# Side-chain swaps in a nanobody against MoaD

The surface this nanobody covers on MoaD, a bacterial molybdenum cofactor biosynthesis protein, is a patch of strands and neighbouring loops. The strands display aromatic and aliphatic side chains alongside a lysine and an arginine, while the loops are rich in small residues and offer exposed backbone for hydrogen bonding.

Target sequence: MPIDLKCYATLAPLTPGNAGEFPIVDGETVLELAARLAIPHEEIKIVFVNGVTVELDHVLHDGDRVGIFPPVGGG

Starting nanobody: EVQLVESGGGLVQPGGSLRLSCAASGFPVKYSELSWVRQAPGKGLEWIGEIDVDGSTDYNPSLKSLVTISRDNSKNTLYLQMNSLRAEDTATYYCTAEVADEYDPDVLLLQWGQGTTVTVSS

Predicted complex (target, then binder):
Amino acid sequence: MPIDLKCYATLAPLTPGNAGEFPIVDGETVLELAARLAIPHEEIKIVFVNGVTVELDHVLHDGDRVGIFPPVGGG
Amino acid sequence: EVQLVESGGGLVQPGGSLRLSCAASGFPVKYSELSWVRQAPGKGLEWIGEIDVDGSTDYNPSLKSLVTISRDNSKNTLYLQMNSLRAEDTATYYCTAEVADEYDPDVLLLQWGQGTTVTVSS
Repeated sequence: MPIDLKCYATLAPLTPGNAGEFPIVDGETVLELAARLAIPHEEIKIVFVNGVTVELDHVLHDGDRVGIFPPVGGG
Repeated sequence: EVQLVESGGGLVQPGGSLRLSCAASGFPVKYSELSWVRQAPGKGLEWIGEIDVDGSTDYNPSLKSLVTISRDNSKNTLYLQMNSLRAEDTATYYCTAEVADEYDPDVLLLQWGQGTTVTVSS
């Protein structure tokens, strides 16, 4: 069962077309997911999984809701 | 200039309700995806939910029965209604917006407000 993935702001163009049902590999971490999405780890400020902030080594599970946020933009 | 300013926080008793406002300036909210996030003292951030440009909402499943996000485009303001408040809802509440960059409108920048504090205590 896949995850529901959303990337925000400057990361939004990296959101895959199947993000609402995005397949993951068993045992996959947030960092490994980001690598597959071609998101540099320095462009990740906050990751929410099921509404709670997690570290990049957090292991994902089927059904997770994942939000990836970049650093705050400036004017 | 782009600015988000939260208001409506304060001291509330358990079981109470509160409506927070996020007033936007420098950009029209109707073209932005907007969200609410909170941080309890000494804790990490918690995503509350968001409202998309078409008005559709999505919520943290743990909070969905307790919160409602709405937007008034004519007032350029985002709202968070919270009900049945508990001590664990004590936090600083922030609104966020994806705002088109001044120089390249195809680029979206993430903006945060300064936060408004809600204290739930008897």

Residues are numbered sequentially along each chain, without an antibody numbering scheme. All structures and outcomes here are computed predictions about the interface, not measurements. Each candidate makes one swap in the best design so far and is ranked against it.

## Glutamate 98 to phenylalanine

The predicted binding outlook for glutamate 98 to phenylalanine is strongly negative. In the binder's CDR3, Glu98 rests against target Ala9 and hydrogen bonds to its backbone. Phenylalanine yields no reliable model of the complex, plausibly because its ring is bulky and cannot make that bond. Glu98 stays.

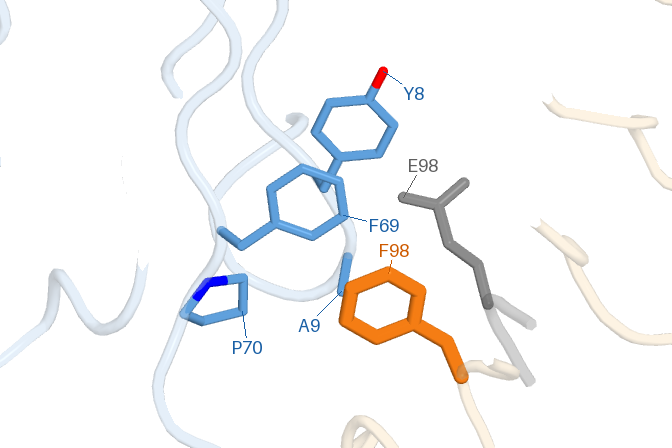
Glutamate 98 to phenylalanine, with the old side chain in gray, the new one in orange, and target Tyr8, Ala9, Phe69 and Pro70 in blue. Throughout, dashed lines are the polar contacts of just the one model drawn; the text goes by what most predictions agree on, which may be fewer bonds.

## Lysine 30 to arginine

If lysine 30 to arginine is applied, binding is expected to stay about level. Neither side chain makes lasting contact with the target from this CDR1 position, and the positive charge is conserved. The binder keeps Lys30.

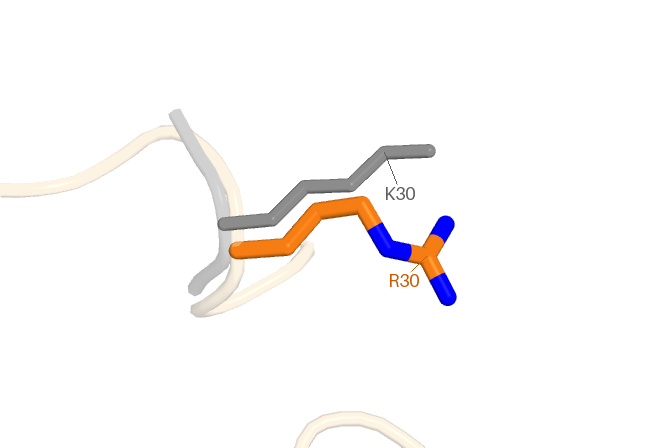
Lysine 30 to arginine, with no target residue near enough to draw.

## Glutamate 98 to aspartate

The model's output for glutamate 98 to aspartate is essentially unaltered binding. The shorter acid still lies against target Ala9 and hydrogen bonds to its backbone, so it appears able to do the same job. Binder Leu110 also gains contact with Ala9, without a clear benefit, and the starting design remains the best so far.

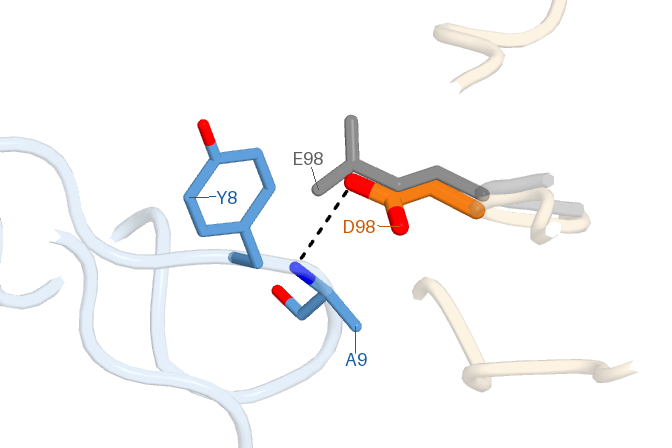
Glutamate 98 to aspartate beside target Tyr8 and Ala9.

## Leucine 110 to methionine

With leucine 110 to methionine, the modelled association seems to hold. Leu110 in CDR3 sits against target Phe69 and Pro70 and makes a main-chain hydrogen bond with target Gly73. Methionine keeps that bond and Phe69, trading Pro70 for target Tyr8 and Ala9. A flexible hydrophobic chain looks like an even exchange, and Leu110 is retained.

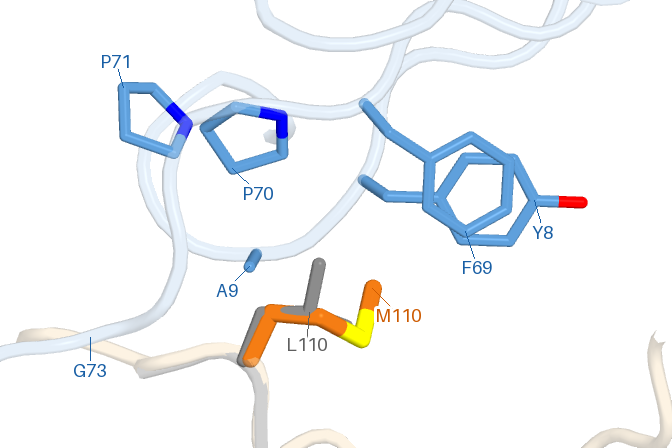
Leucine 110 to methionine among target Tyr8, Ala9, Phe69, Pro70 and Gly73.

## Glutamine 111 to asparagine

The glutamine 111 to asparagine swap is roughly neutral for predicted affinity. Gln111 in CDR3 only grazes target Gly73, and the shorter amide has no persistent contact. That marginal touch probably contributes little, and the swap is not kept.

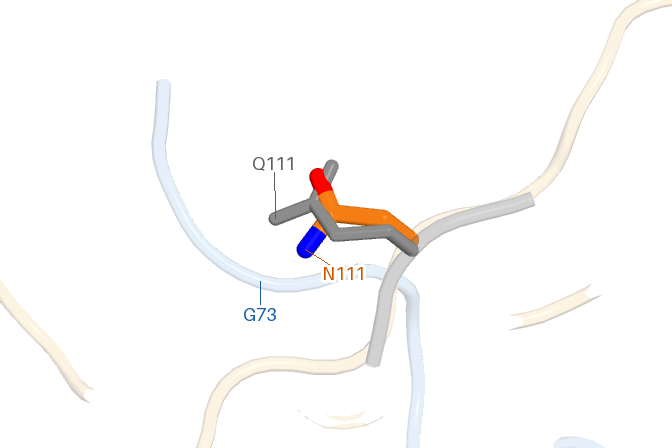
Glutamine 111 to asparagine near target Gly73.

## Proline 28 to alanine

For proline 28 to alanine, the computed binding outlook is likely neutral. Neither residue engages the target steadily from this part of CDR1. Elsewhere, binder Tyr59 loses a backbone hydrogen bond with target Arg65, apparently at little cost. Pro28 stays.

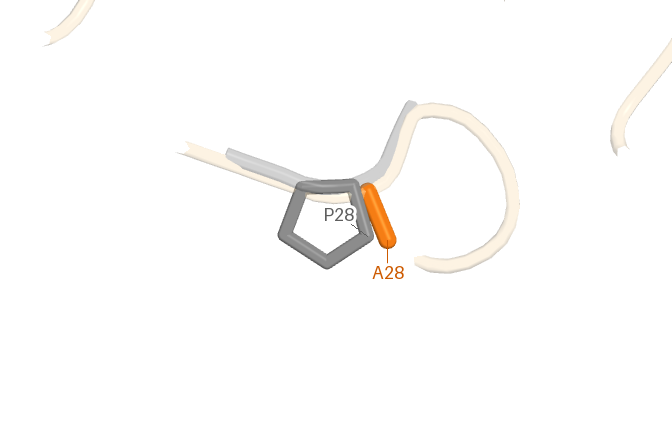
Proline 28 to alanine, with no target residue within drawing range.

## Glutamate 33 to leucine

If the binder takes glutamate 33 to leucine, binding is predicted to go up. Glu33 in CDR1 forms a salt bridge with target Lys6, whereas leucine settles against target Tyr8. Binder Glu50 already pairs with Lys6, so covering the aromatic ring with a nonpolar side chain may be worth more than another acid here. This candidate becomes the best design so far.

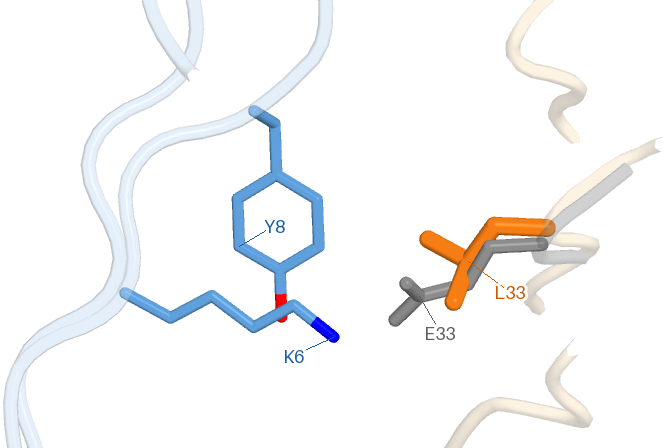
Glutamate 33 to leucine beside target Lys6 and Tyr8.

## Leucine 34 to histidine

For leucine 34 to histidine, the model returns improved binding. Neither residue at this CDR1 position has a stable contact with the target, so the contacts do not explain the gain. An indirect effect on the loop's shape is one possibility. His34 is carried forward along with Leu33.

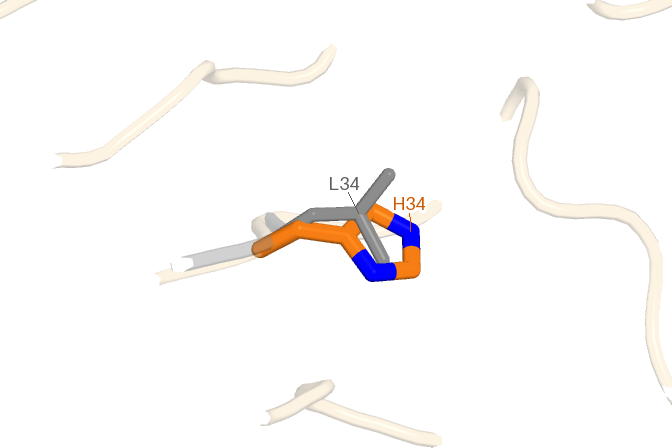
Leucine 34 to histidine, with no target residue close enough to show.

## Aspartate 52 to glutamate

With aspartate 52 to glutamate, the predicted association seems unchanged. In the best design so far, Asp52 in CDR2 forms a salt bridge with target Lys6, and glutamate does the same. The flexible lysine can presumably meet an acid of either length. Asp52 remains.

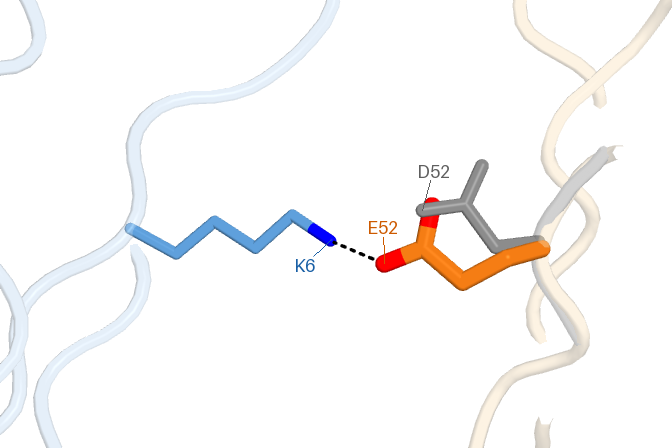
Aspartate 52 to glutamate next to target Lys6.

## Glutamate 98 to tyrosine

The glutamate 98 to tyrosine swap sharply reduces predicted affinity. Glutamate hydrogen bonds to the backbone of target Ala9, while the tyrosine candidate cannot be placed on the target with confidence. Tyrosine has a polar hydroxyl yet fares like phenylalanine, which suggests that a ring is a poor substitute for the acid either way. The swap is dropped.

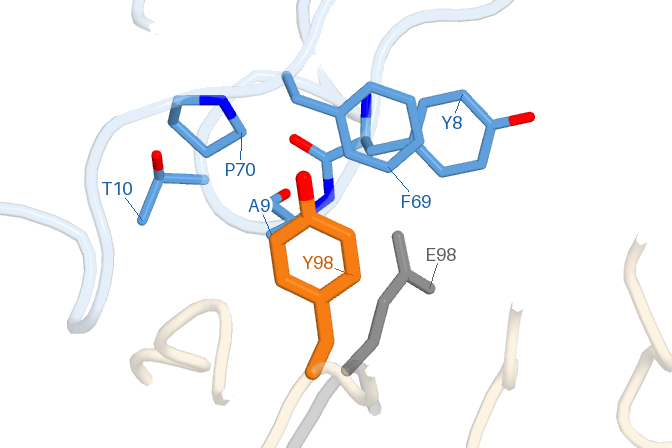
Glutamate 98 to tyrosine, laid onto the earlier design's pose, with target Tyr8, Ala9, Thr10, Phe69 and Pro70.

## Leucine 110 to tyrosine

Leucine 110 to tyrosine has a strongly negative binding outlook in the prediction. Tyrosine keeps target Phe69 and the main-chain bond with Gly73, but leaves Pro70 for Ala9. In the binder's framework, Leu45 now leans on target Thr53 but loses a hydrogen bond to it. The larger ring may be nudging the binder out of position, and Leu110 stays.

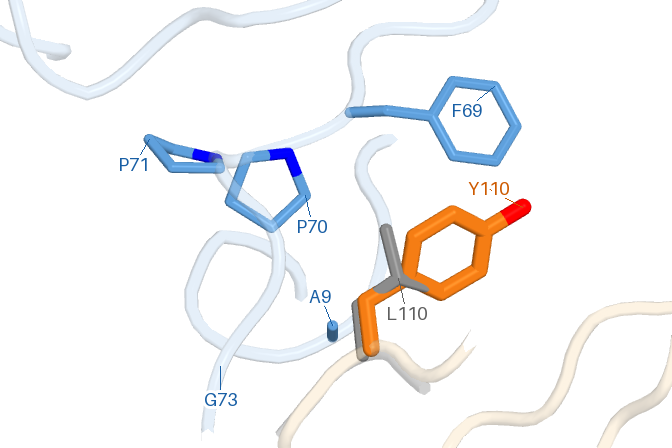
Leucine 110 to tyrosine among target Ala9, Phe69, Pro70, Pro71 and Gly73.

## Glutamate 98 to aspartate, with Leu33 and His34

If glutamate 98 to aspartate is applied to the binder carrying Leu33 and His34, predicted binding goes up. Both acids touch target Ala9 and bond to its backbone, so the contacts leave the gain unexplained. The same swap is neutral in the starting design, which suggests that its value depends on the CDR1 changes. Asp98 joins the best design so far.

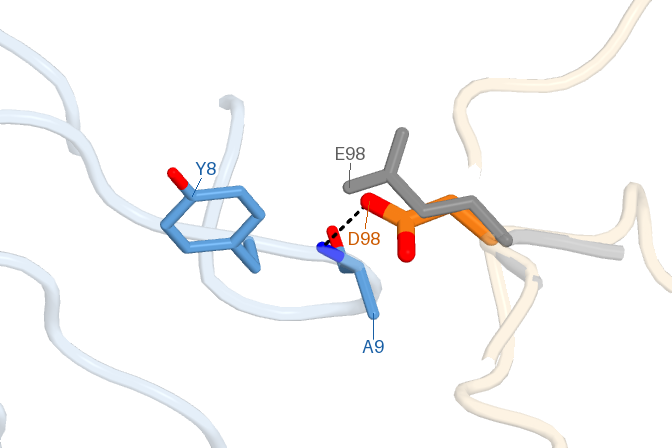
Glutamate 98 to aspartate, shown with target Tyr8 and Ala9.

## Leucine 110 to histidine

The model's output for leucine 110 to histidine is severely impaired binding. Leu110 now lies against target Phe69, Pro70 and Val72. Histidine trades Val72 for target Ala9 and keeps the main-chain bond with Gly73. Binder Leu45 also loses a hydrogen bond to target Thr53, and binder Trp47 loses contact with Phe69. A polar ring probably suits this hydrophobic spot poorly, and leucine is kept.

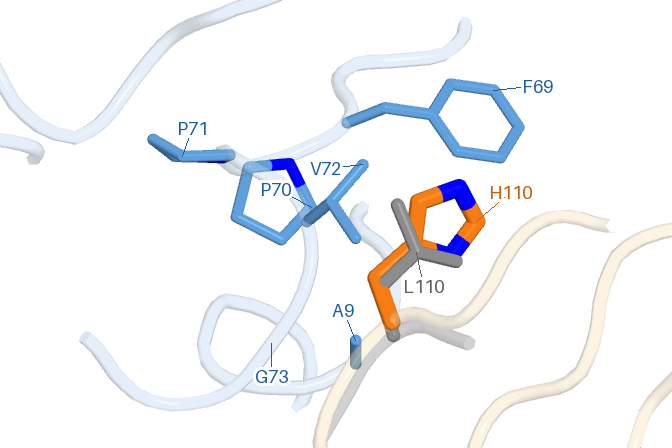
Leucine 110 to histidine among target Ala9, Phe69, Pro70, Val72 and Gly73.

## Leucine 33 to valine

With leucine 33 to valine, the modelled association seems to deteriorate greatly. Both side chains touch target Tyr8, so no lost partner accounts for the drop. Valine is shorter and branches closer to the backbone, and it may cover the ring less well. Leu33 stays.

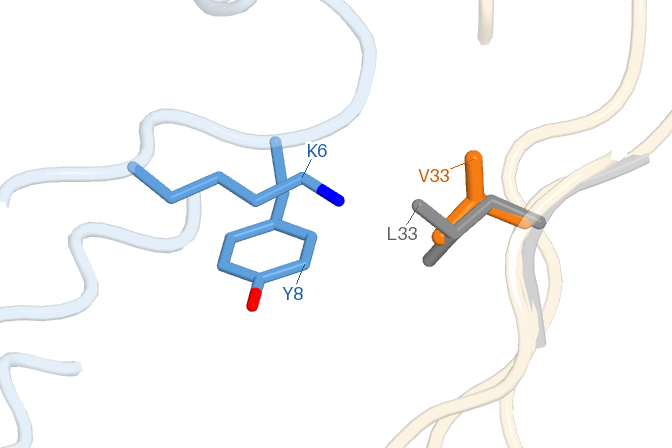
Leucine 33 to valine beside target Lys6 and Tyr8.

## Serine 35 to arginine

The serine 35 to arginine swap reduces computed affinity. Ser35 in CDR1 just brushes target Tyr8 and Phe69, and arginine presses against both. However, binder Trp47 loses Phe69, binder Asp52 loses its salt bridge with target Lys6, and binder Leu45 loses a hydrogen bond to target Thr53. The long, positive side chain likely disturbs its neighbours, and it is not kept.

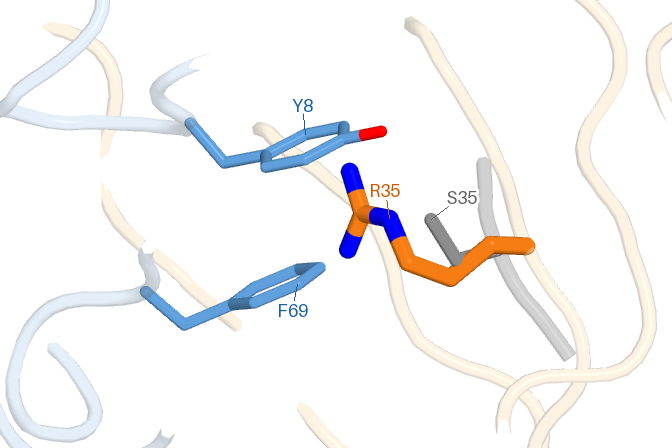
Serine 35 to arginine next to target Tyr8 and Phe69.

## Leucine 110 to tyrosine, with Asp98

For leucine 110 to tyrosine in the binder carrying Asp98, the predicted outlook is again strongly negative. Tyrosine holds target Phe69, Pro70 and the Gly73 bond, but exchanges Val72 for Ala9. As with histidine, binder Leu45 gives up a hydrogen bond to target Thr53 and binder Trp47 parts from Phe69. This points to a poor fit for rigid rings, and Leu110 remains.

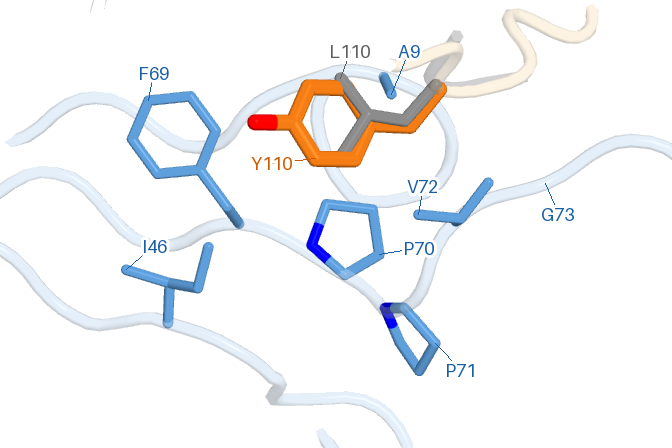
Leucine 110 to tyrosine among target Ala9, Ile46, Phe69, Pro70, Val72 and Gly73.

## Aspartate 98 to methionine

If aspartate 98 to methionine is applied, binding is expected to fall steeply. Aspartate hydrogen bonds to the backbone of target Ala9, while methionine gives no dependable bound arrangement. Because methionine is flexible and near glutamate in size, loss of the carboxylate explains the results at this position better than ring bulk alone. Asp98 stays.

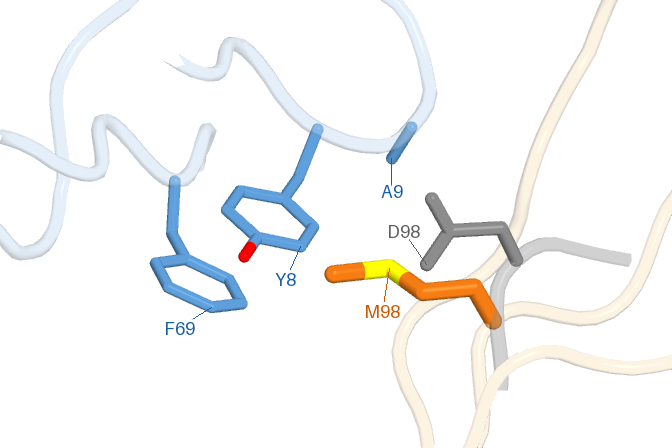
Aspartate 98 to methionine beside target Tyr8, Ala9 and Phe69.

## Serine 35 to aspartate

For serine 35 to aspartate, the model returns impaired binding. Where serine only skims target Tyr8 and Phe69, aspartate sits against Phe69. Binder Trp47 loses that ring, and binder Glu50 no longer nestles against Tyr8. Since arginine also does worse, this spot seems to dislike added bulk or charge of either sign. Ser35 is retained.

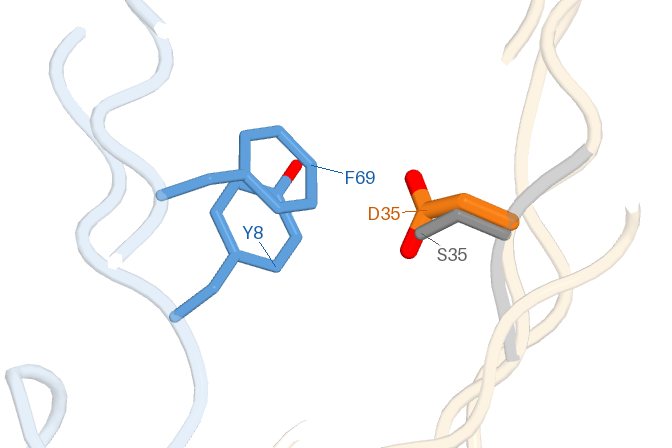
Serine 35 to aspartate next to target Tyr8 and Phe69.

## Aspartate 58 to tryptophan

With aspartate 58 to tryptophan, the predicted association seems to weaken. Asp58 in CDR2 forms a salt bridge with target Arg65. Tryptophan lies against the arginine instead, and Arg65 loses both its backbone hydrogen bond with binder Tyr59 and its contact with binder Pro61. The ring apparently cannot make up for these and the charge pair, so Asp58 stays.

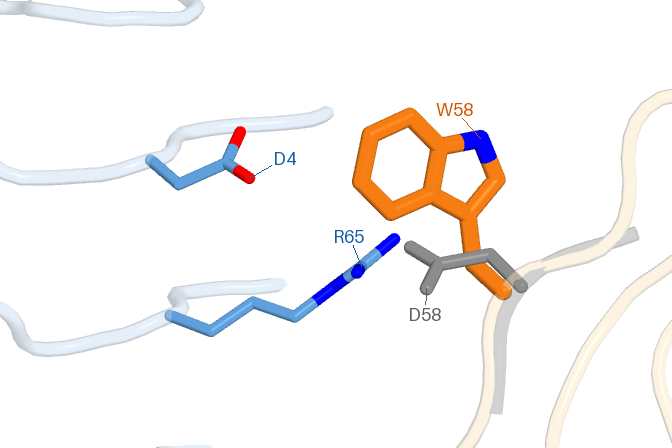
Aspartate 58 to tryptophan near target Asp4 and Arg65.

## The best design overall

The top-ranked design combines glutamate 33 to leucine, leucine 34 to histidine and glutamate 98 to aspartate. It is predicted to bind far better than the start, and its interface is modelled with confidence.

Final nanobody: EVQLVESGGGLVQPGGSLRLSCAASGFPVKYSLHSWVRQAPGKGLEWIGEIDVDGSTDYNPSLKSLVTISRDNSKNTLYLQMNSLRAEDTATYYCTADVADEYDPDVLLLQWGQGTTVTVSS

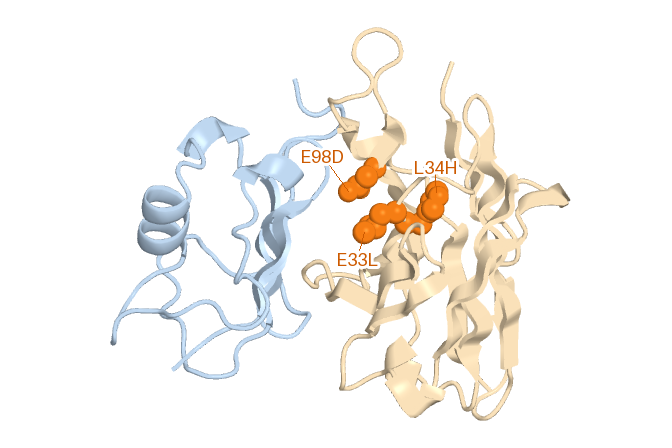
The whole final complex, with the target in pale blue, the binder in pale orange and the side chains that differ from the start as orange spheres.

## What MoaD wants from a binder

The predictions favor a hydrophobic centre secured by backbone hydrogen bonds. Binder Val37, Leu45, Trp47 and Trp112 together cover target Ile46, Phe48, Phe69 and Val72. The main chains of binder Leu45, Trp47 and Leu108 bond to target Thr53, Gly51 and Thr10, respectively. No candidate varies these positions, so their importance is inferred from the modelled contacts.

Among the binder positions tested, 110 favors a flexible nonpolar chain, leucine or methionine, against target Phe69, with its main chain bonded to Gly73. Position 33 favors leucine against target Tyr8 over glutamate or valine. Position 98 calls for an acid facing the backbone of target Ala9, preferably aspartate once Leu33 and His34 are present. Histidine is preferred to leucine at 34, for reasons the contacts do not reveal. Acids also suit the target's positive charges, with binder Glu50 and Asp52 meeting Lys6 and binder Asp58 meeting Arg65.

The predictions argue against aromatic residues or methionine at 98, tyrosine or histidine at 110, charged replacements for the small Ser35, and tryptophan at 58. Several of these swaps add a local contact while others disappear elsewhere, so judge each side chain by what happens across the whole interface.